# Reshaping a nanobody against a putative copper-binding protein

The target was a putative copper-binding protein from Actinomadura, possibly one domain of it: MAGAVLLAAGALLPVRTVDAAHASVSPSPHSTSPSHQSGSPSAQAKTVTATLTDNSMQLSTTTFMAGEYSFAVKNTGKSSHALAVSGPGISGTKQTKTLSPGSTADLKVTLKSGTYKLWSPTDNDQAQGLKKEITVSG

The starting binder was a nanobody: EVQLVESGGGVVQPGGSLRLSCVASRIIVSDYDMAWYRQTPGNQRDWLATIDTDGDLYYADSVKGRFTVSRDNAKNTVYLQMNSLRPEDTALYYCRDLSSDYWGQGTLVTVSS

Backbone model:
């Protein structure tokens, strides 16, 4: 193996730095500078997708550990739906507003270990199957 | 694993009646909210009726007064009594335990003159 070859290909070092001045660069490996937002929306909260159809609630994960969550709720049904959550550490119920077909909302909750009920409180949605029970460990 | 077997479908004339059955294994039907749905080709499943663990009954507007959901705990079976059937009731009918995402094969109801 020609180290020279590697030198040509593998010695990707500073020699051309001034070169190319790549100094202003670093920023870009994963971002053009400004791409960084002040509040990474999910930096501390895990995102779970909750898809509401007219007969089901589909969650992107069934495994929950205690922590902060953001439920990204999308109504893909033909009727209005909403997401409500109750369980340990939630006083009463925390919920989105009613979502018309195609609408989305975020619901941020802190989950402690224990059992939570998730449902759509609109009309007879629970009777139609828009409910889940989750267990949070941790 | 939960298994629900729907039966009782068939061909019937408009205005007729059918009783559908849903026999459950590995669950006791009185311990769960149990529901009936139907599906026509190219469409999502539509909810029809639910009997909850307290025995309360819920119906879609499209079937109120014509369909009745009930259960027989001794037979571990949920029923859908369908009266005054119309051509638009032609569909594949499913029962479901609402704690589960399981869908069985369904039973076909055809209403035609």
């Amino acid at each position: 193996m020609a180290g020279a070859v590697l030198l040509a290909a593998g010695a990707l070092l500073p020699v051309r730095t001034v070169d190319a001045a790549h100094a202003s660069v670093s920023p870009s490996p994963h971002s053009t500078s400004p791409s960084h937002q002040s509040g990474s929306p999910s930096a501390q909260a895990k995102t779970v997708t909750a898809t509401l159809t007219d007969n089901s609630m589909q969650l992107s994960t069934t495994t929950f550990m205690a922590g902060e969550y953001s439920f990204a709720v999308k109504n893909t049904g033909k009727s209005s739906h909403a997401l409500a959550v109750s369980g340990p550490g939630i006083s009463g119920t925390k919920q989105t507003k009613t979502l018309s077909p195609g609408s989305t909302a975020d619901l941020k909750v802190t989950l402690k270990s224990g059992t939570y009920k998730l449902w759509s409180p609109t009309d007879n949605d629970q009777a139609q199957g828009l409910k889940k029970e989750i267990t949070v460990s941790g | 694993e939960v298994q629900l077997v729907e039966s009782g479908g068939g061909v019937v004339q408009p205005g007729g009646s059918l009783r559908l059955s849903c026999v459950a294994s590995r669950i006791i039907v009185s311990d769960y909210d149990m529901a009936w749905y139907r599906q026509t080709p190219g469409n999502q499943r539509d909810w029809l009726a639910t009997i909850d663990t307290d025995g309360d009954l819920y119906y879609a507007d499209s079937v109120k007064g014509r369909f009745t959901v009930s259960r027989d705990n001794a037979k571990n079976t949920v029923y859908l009594q369908m009266n005054s059937l119309r051509p638009e009731d032609t569909a594949l009918y499913y029962c479901r335990d609402l704690s589960s995402d399981y869908w069985g094969q369904g039973t076909l109801v055809t209403v035609s003159s």

The target site comprised loop residues D54, N55 and N124, helical A127 and Q128, the following G129, and K131 on a strand. Below, residues belong to the nanobody unless labelled as the target's, and numbering is sequential, not by an antibody scheme.

All structures and binding outcomes here were computed, and none was measured. Each step applied swaps to the incumbent, the best design so far.

## The residues around target A127

Step 1 combined D33Y, T50W and R96L. In CDR1, D33 had formed a salt bridge with target K131. In CDR2, T50 had rested against target A127 and hydrogen-bonded to its backbone, while R96 in CDR3 had bonded to the backbone of target N55. Predicted affinity fell sharply, and no reliable pose emerged. Trading three polar contacts for largely hydrophobic groups probably cost too much.

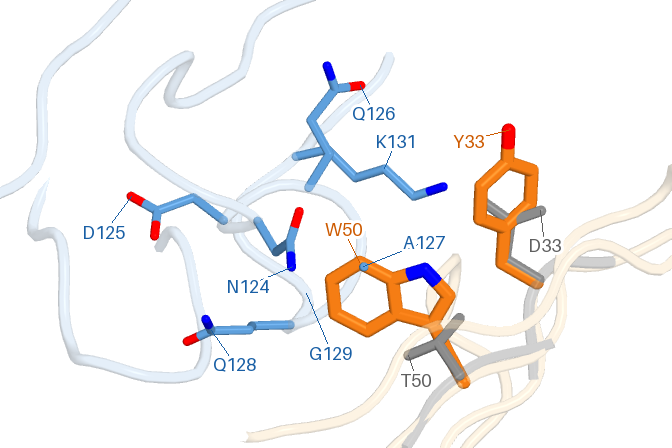
T50W and D33Y overlaid on the earlier pose, with old side chains gray, new ones orange and target residues, including A127 and K131, blue. Each close-up shows one of several predicted models, with close polar atoms joined by dashes; only those that persist from model to model count as bonds in the text.

Step 2 tried D33Y, R96K and L98H, altering the same salt bridge and N55 bond, plus a leucine lying against target A127, G129 and K131. By the model, binding became far less likely. The nanobody could not be placed confidently. Keeping a positive charge at 96 was evidently not enough in this company.

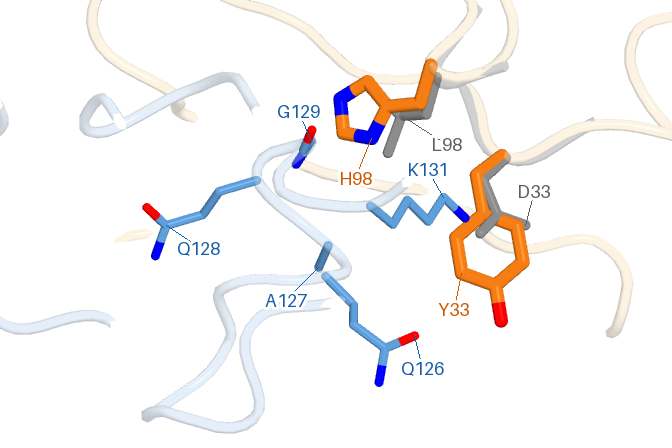
L98H and D33Y on the earlier pose, near target A127, G129 and K131.

Step 3 paired A35F with T50F, where the alanine had grazed target A127 and the threonine had bonded to it. The pair was predicted to destabilize the complex severely and gave no trustworthy pose. Two rings may have crowded the helix, and neither could replace the threonine hydroxyl.

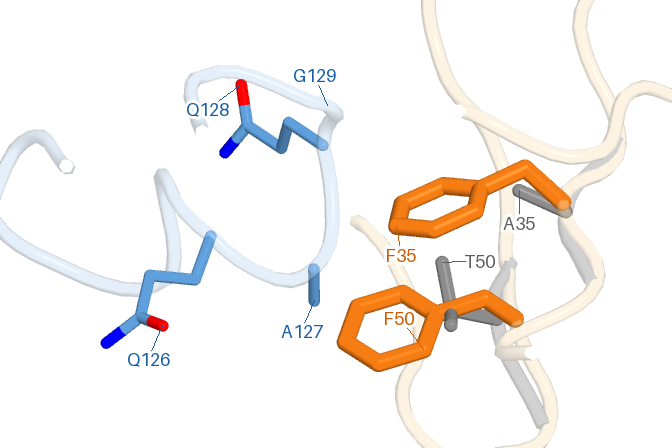
T50F and A35F on the earlier pose, beside target A127 and Q128.

Step 4 made T50Q, Y58P and L98N, replacing three residues that had all touched target A127. Predicted affinity dropped steeply, leaving the pose uncertain. The target's small methyl group plausibly lost much of its nonpolar cover.

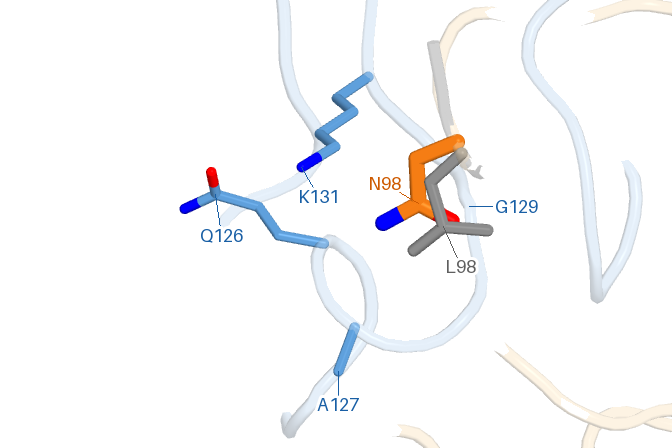
L98N on the earlier pose, near target A127, G129 and K131.

## CDR3 and the neighbors of target K131

Step 5 introduced S99N and S100N, at serines with no lasting target contact. This was predicted to stabilize the complex, and both swaps entered the incumbent. N99 brushed target K131, N100 made no steady contact, and L98 lost its packing against that lysine. These contacts did not explain the gain.

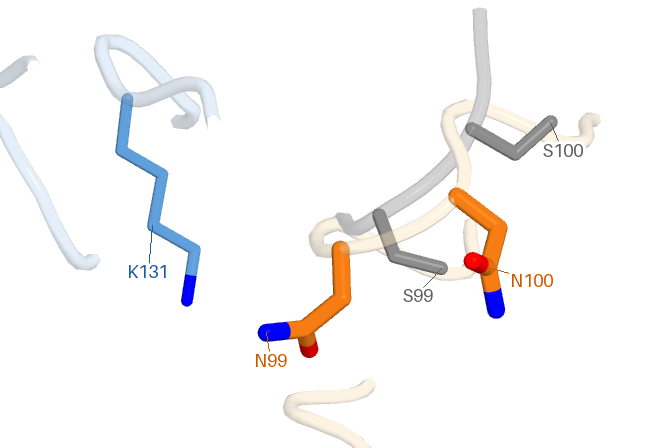
S99N and S100N beside target K131.

Step 6 tested D33E and Y58L, at the salt bridge to target K131 and the ring against target A127. The variant was less likely to bind, by the model, and was dropped. E33 kept the bridge, but the pose shifted, with L58 meeting target N124 instead and W47 also reaching it. Either the longer acid or the missing ring might have disturbed the fit.

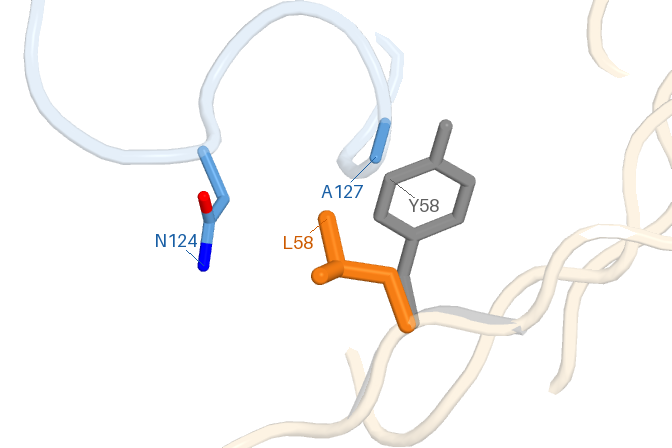
Y58L near target N124 and A127, with the old binder laid onto the new pose.

Step 7 brought D33W, R96Q and N99E. D33 had paired with target K131, N99 had skimmed it, and R96 had bonded to target N55. A large fall in predicted affinity followed, with no dependable pose. The new acid at 99 apparently could not make up for the changes at 33 and 96.

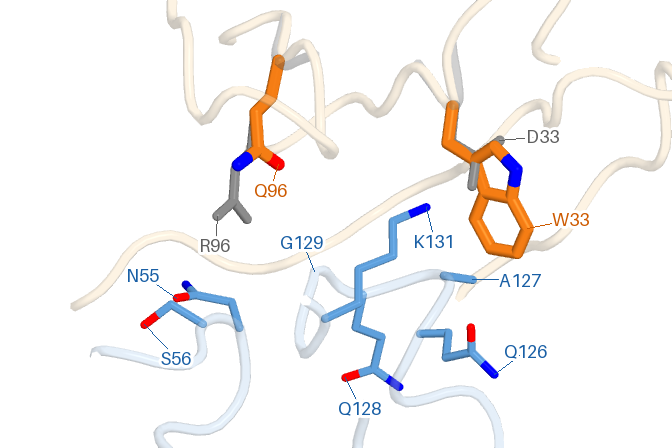
D33W and R96Q on the earlier pose, near target N55, Q128 and K131.

Step 8 combined I28T, L98R and N99S. I28 had made no steady contact, L98 had covered target A127 and G129, and N99 had just reached target K131. The model made binding much less likely and settled on no clear pose. Arginine at 98 may have been repelled by the target lysine.

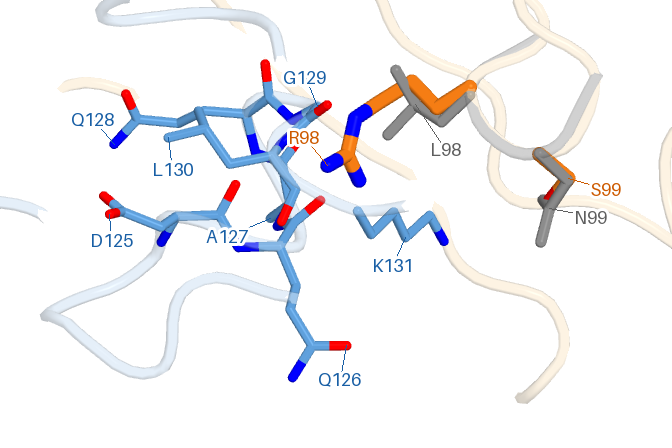
L98R and N99S on the earlier pose, near target A127, G129 and K131.

Step 9 made R96Y, L98Y and D101E. The old residues had, respectively, bonded to target N55, covered target A127 and G129, and lightly touched target K132. Strong destabilization was predicted, and the arrangement was unresolved. Two tyrosines were perhaps too bulky so near the target backbone.

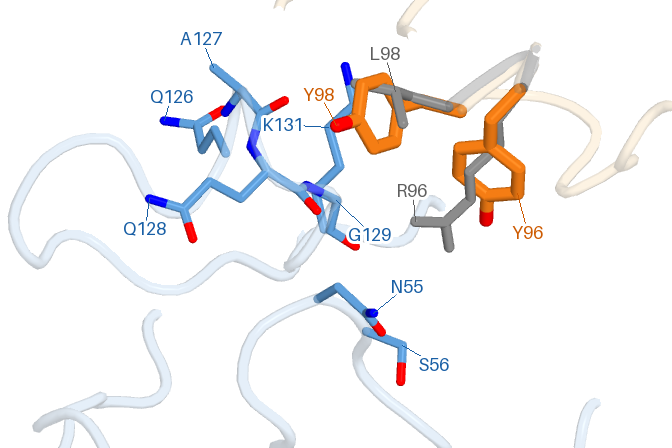
L98Y and R96Y on the earlier pose, near target N55, A127 and G129.

Step 10 applied D33Q, T50L and L98H to the partner of target K131 and two residues against target A127. Predicted affinity plunged, without a credible pose. Glutamine lacks the charge for a salt bridge and leucine has no hydroxyl, so lost polar contacts were a likely cause.

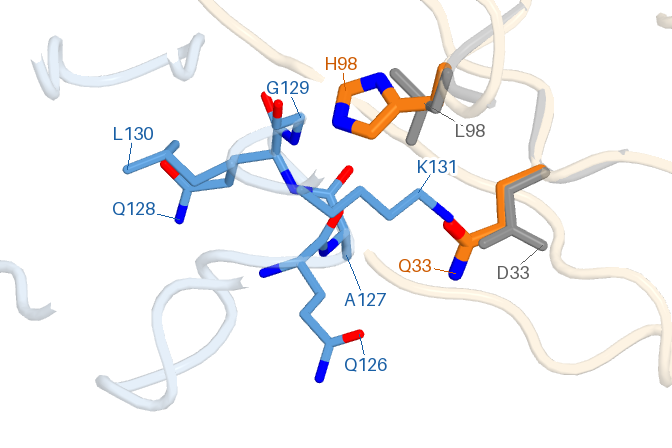
L98H and D33Q on the earlier pose, near target A127, G129 and K131.

## CDR2 and CDR3 on either side of the helix

Step 11 tried Y32N, Y58T and Y59R. Of these tyrosines, only Y58 had steadily touched the target, at A127. Predicted affinity rose, and all three swaps were carried forward. T58 lay against both target N124 and A127, and W47 also gained target N124, although Y37 stopped packing against target N55. The compact threonine may have let this edge sit closer, but its effect was not isolated.

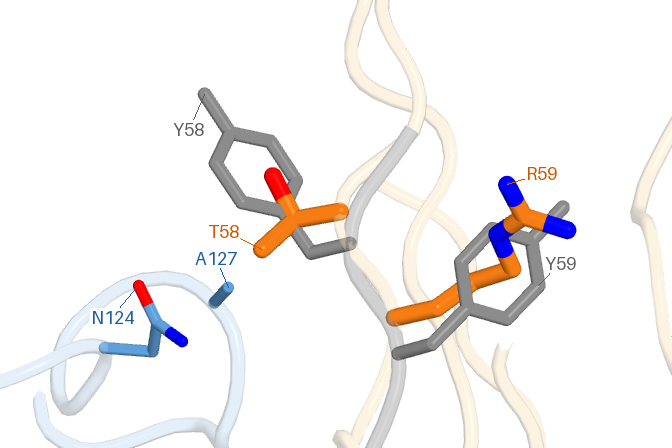
Y58T and Y59R with target N124 and A127.

Step 12 paired T58Y with L98I. In the incumbent, T58 had touched target N124 and A127, while L98 had spanned target A127, G129 and, once again, K131. The swaps were predicted to destabilize the complex greatly. Y58 reached only target A127, and I98 moved onto target Q128. Two backbone hydrogen bonds vanished, from R45 to target N55 and from W47 to target A127, suggesting that the framework had been unseated.

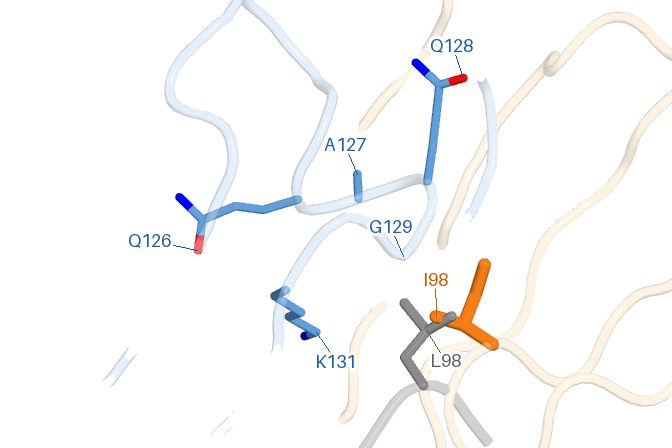
L98I among target A127, Q128, G129 and K131.

Step 13 introduced T50I, T58I and D101Q. Both threonines had touched target A127, T58 had also met target N124, and D101 had formed a salt bridge with target K132. Binding was far less likely, by the model, and no convincing pose appeared. Isoleucine kept threonine's branching, but the lost hydroxyls or charge may have mattered more.

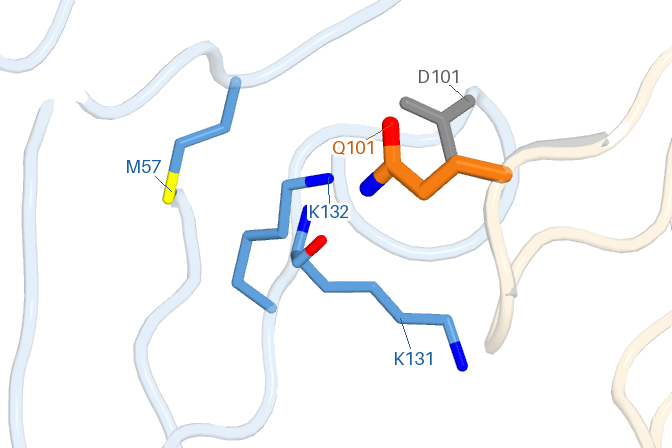
D101Q on the earlier pose, near target M57, K131 and K132.

Step 14 combined T50R, R96S and L98T. T50 and R96 had bonded to the target backbone at A127 and N55, and L98 had covered target A127, G129 and K131. Predicted affinity fell heavily, with the placement left in doubt. Arginine was possibly too long for one bond and serine too short for the other.

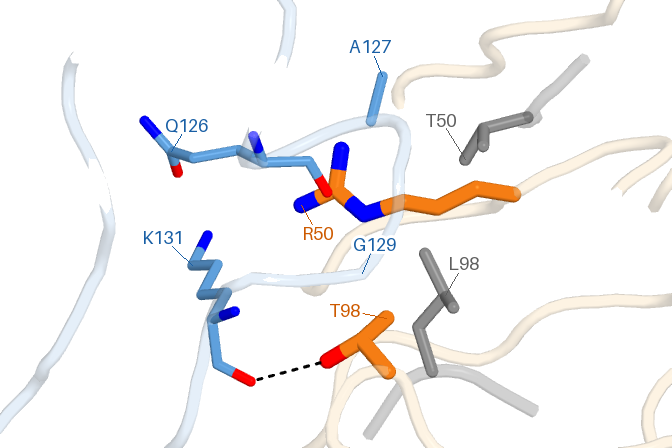
L98T and T50R near target A127, G129 and K131.

Step 15 made D56K, R59Y and L98I. Neither D56 nor R59 had held a steady contact, whereas L98 had lain across target A127, G129 and K131. The set was predicted to stabilize the complex and became the incumbent. K56 made no lasting contact, the restored Y59 grazed target N124, I98 rested on target G129 and K131, and Y37 regained its packing against target N55. Since L98I also appeared in step 12, its fit seemed to depend on the accompanying residues.

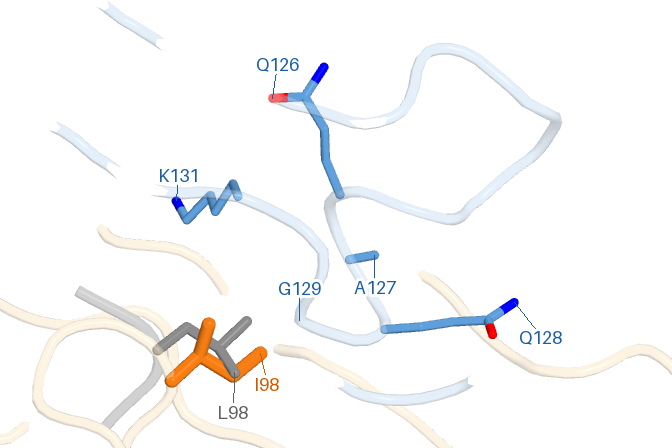
L98I beside target A127, G129 and K131.

## The whole interface

The best design came from step 15 and was, by the model, far more likely to bind than the start. It carried Y32N, D56K, Y58T, L98I, S99N and S100N: EVQLVESGGGVVQPGGSLRLSCVASRIIVSDNDMAWYRQTPGNQRDWLATIDTDGKLTYADSVKGRFTVSRDNAKNTVYLQMNSLRPEDTALYYCRDINNDYWGQGTLVTVSS

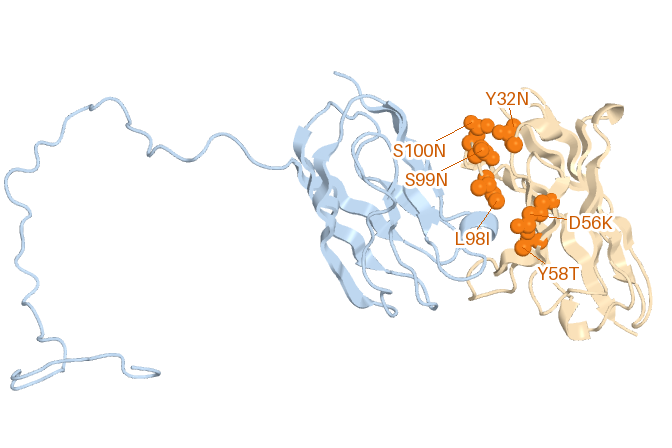
The final complex, with the target pale blue, the binder pale orange and side chains that differ from the start as orange spheres.

The predictions favored keeping three polar anchors: aspartate at 33 for target K131, a small hydroxyl-bearing threonine at 50 for target A127, and arginine at 96 for the backbone of target N55 and Q128. Framework residues, never swapped, supplied much of the rest. Y37, Q44 and R45 held the target's D54 and N55 loop, while W47 covered target N124, A127 and Q128.

Around these anchors, the predictions favored compact threonine at 58 and branched, nonpolar leucine or isoleucine at 98. They disfavored sets that removed the charge at 33, enlarged 50, replaced R96, or put polar or aromatic groups at 98. Because swaps always came in groups, these preferences remained inferences, but every predicted gain left the three anchors in place and changed their surroundings.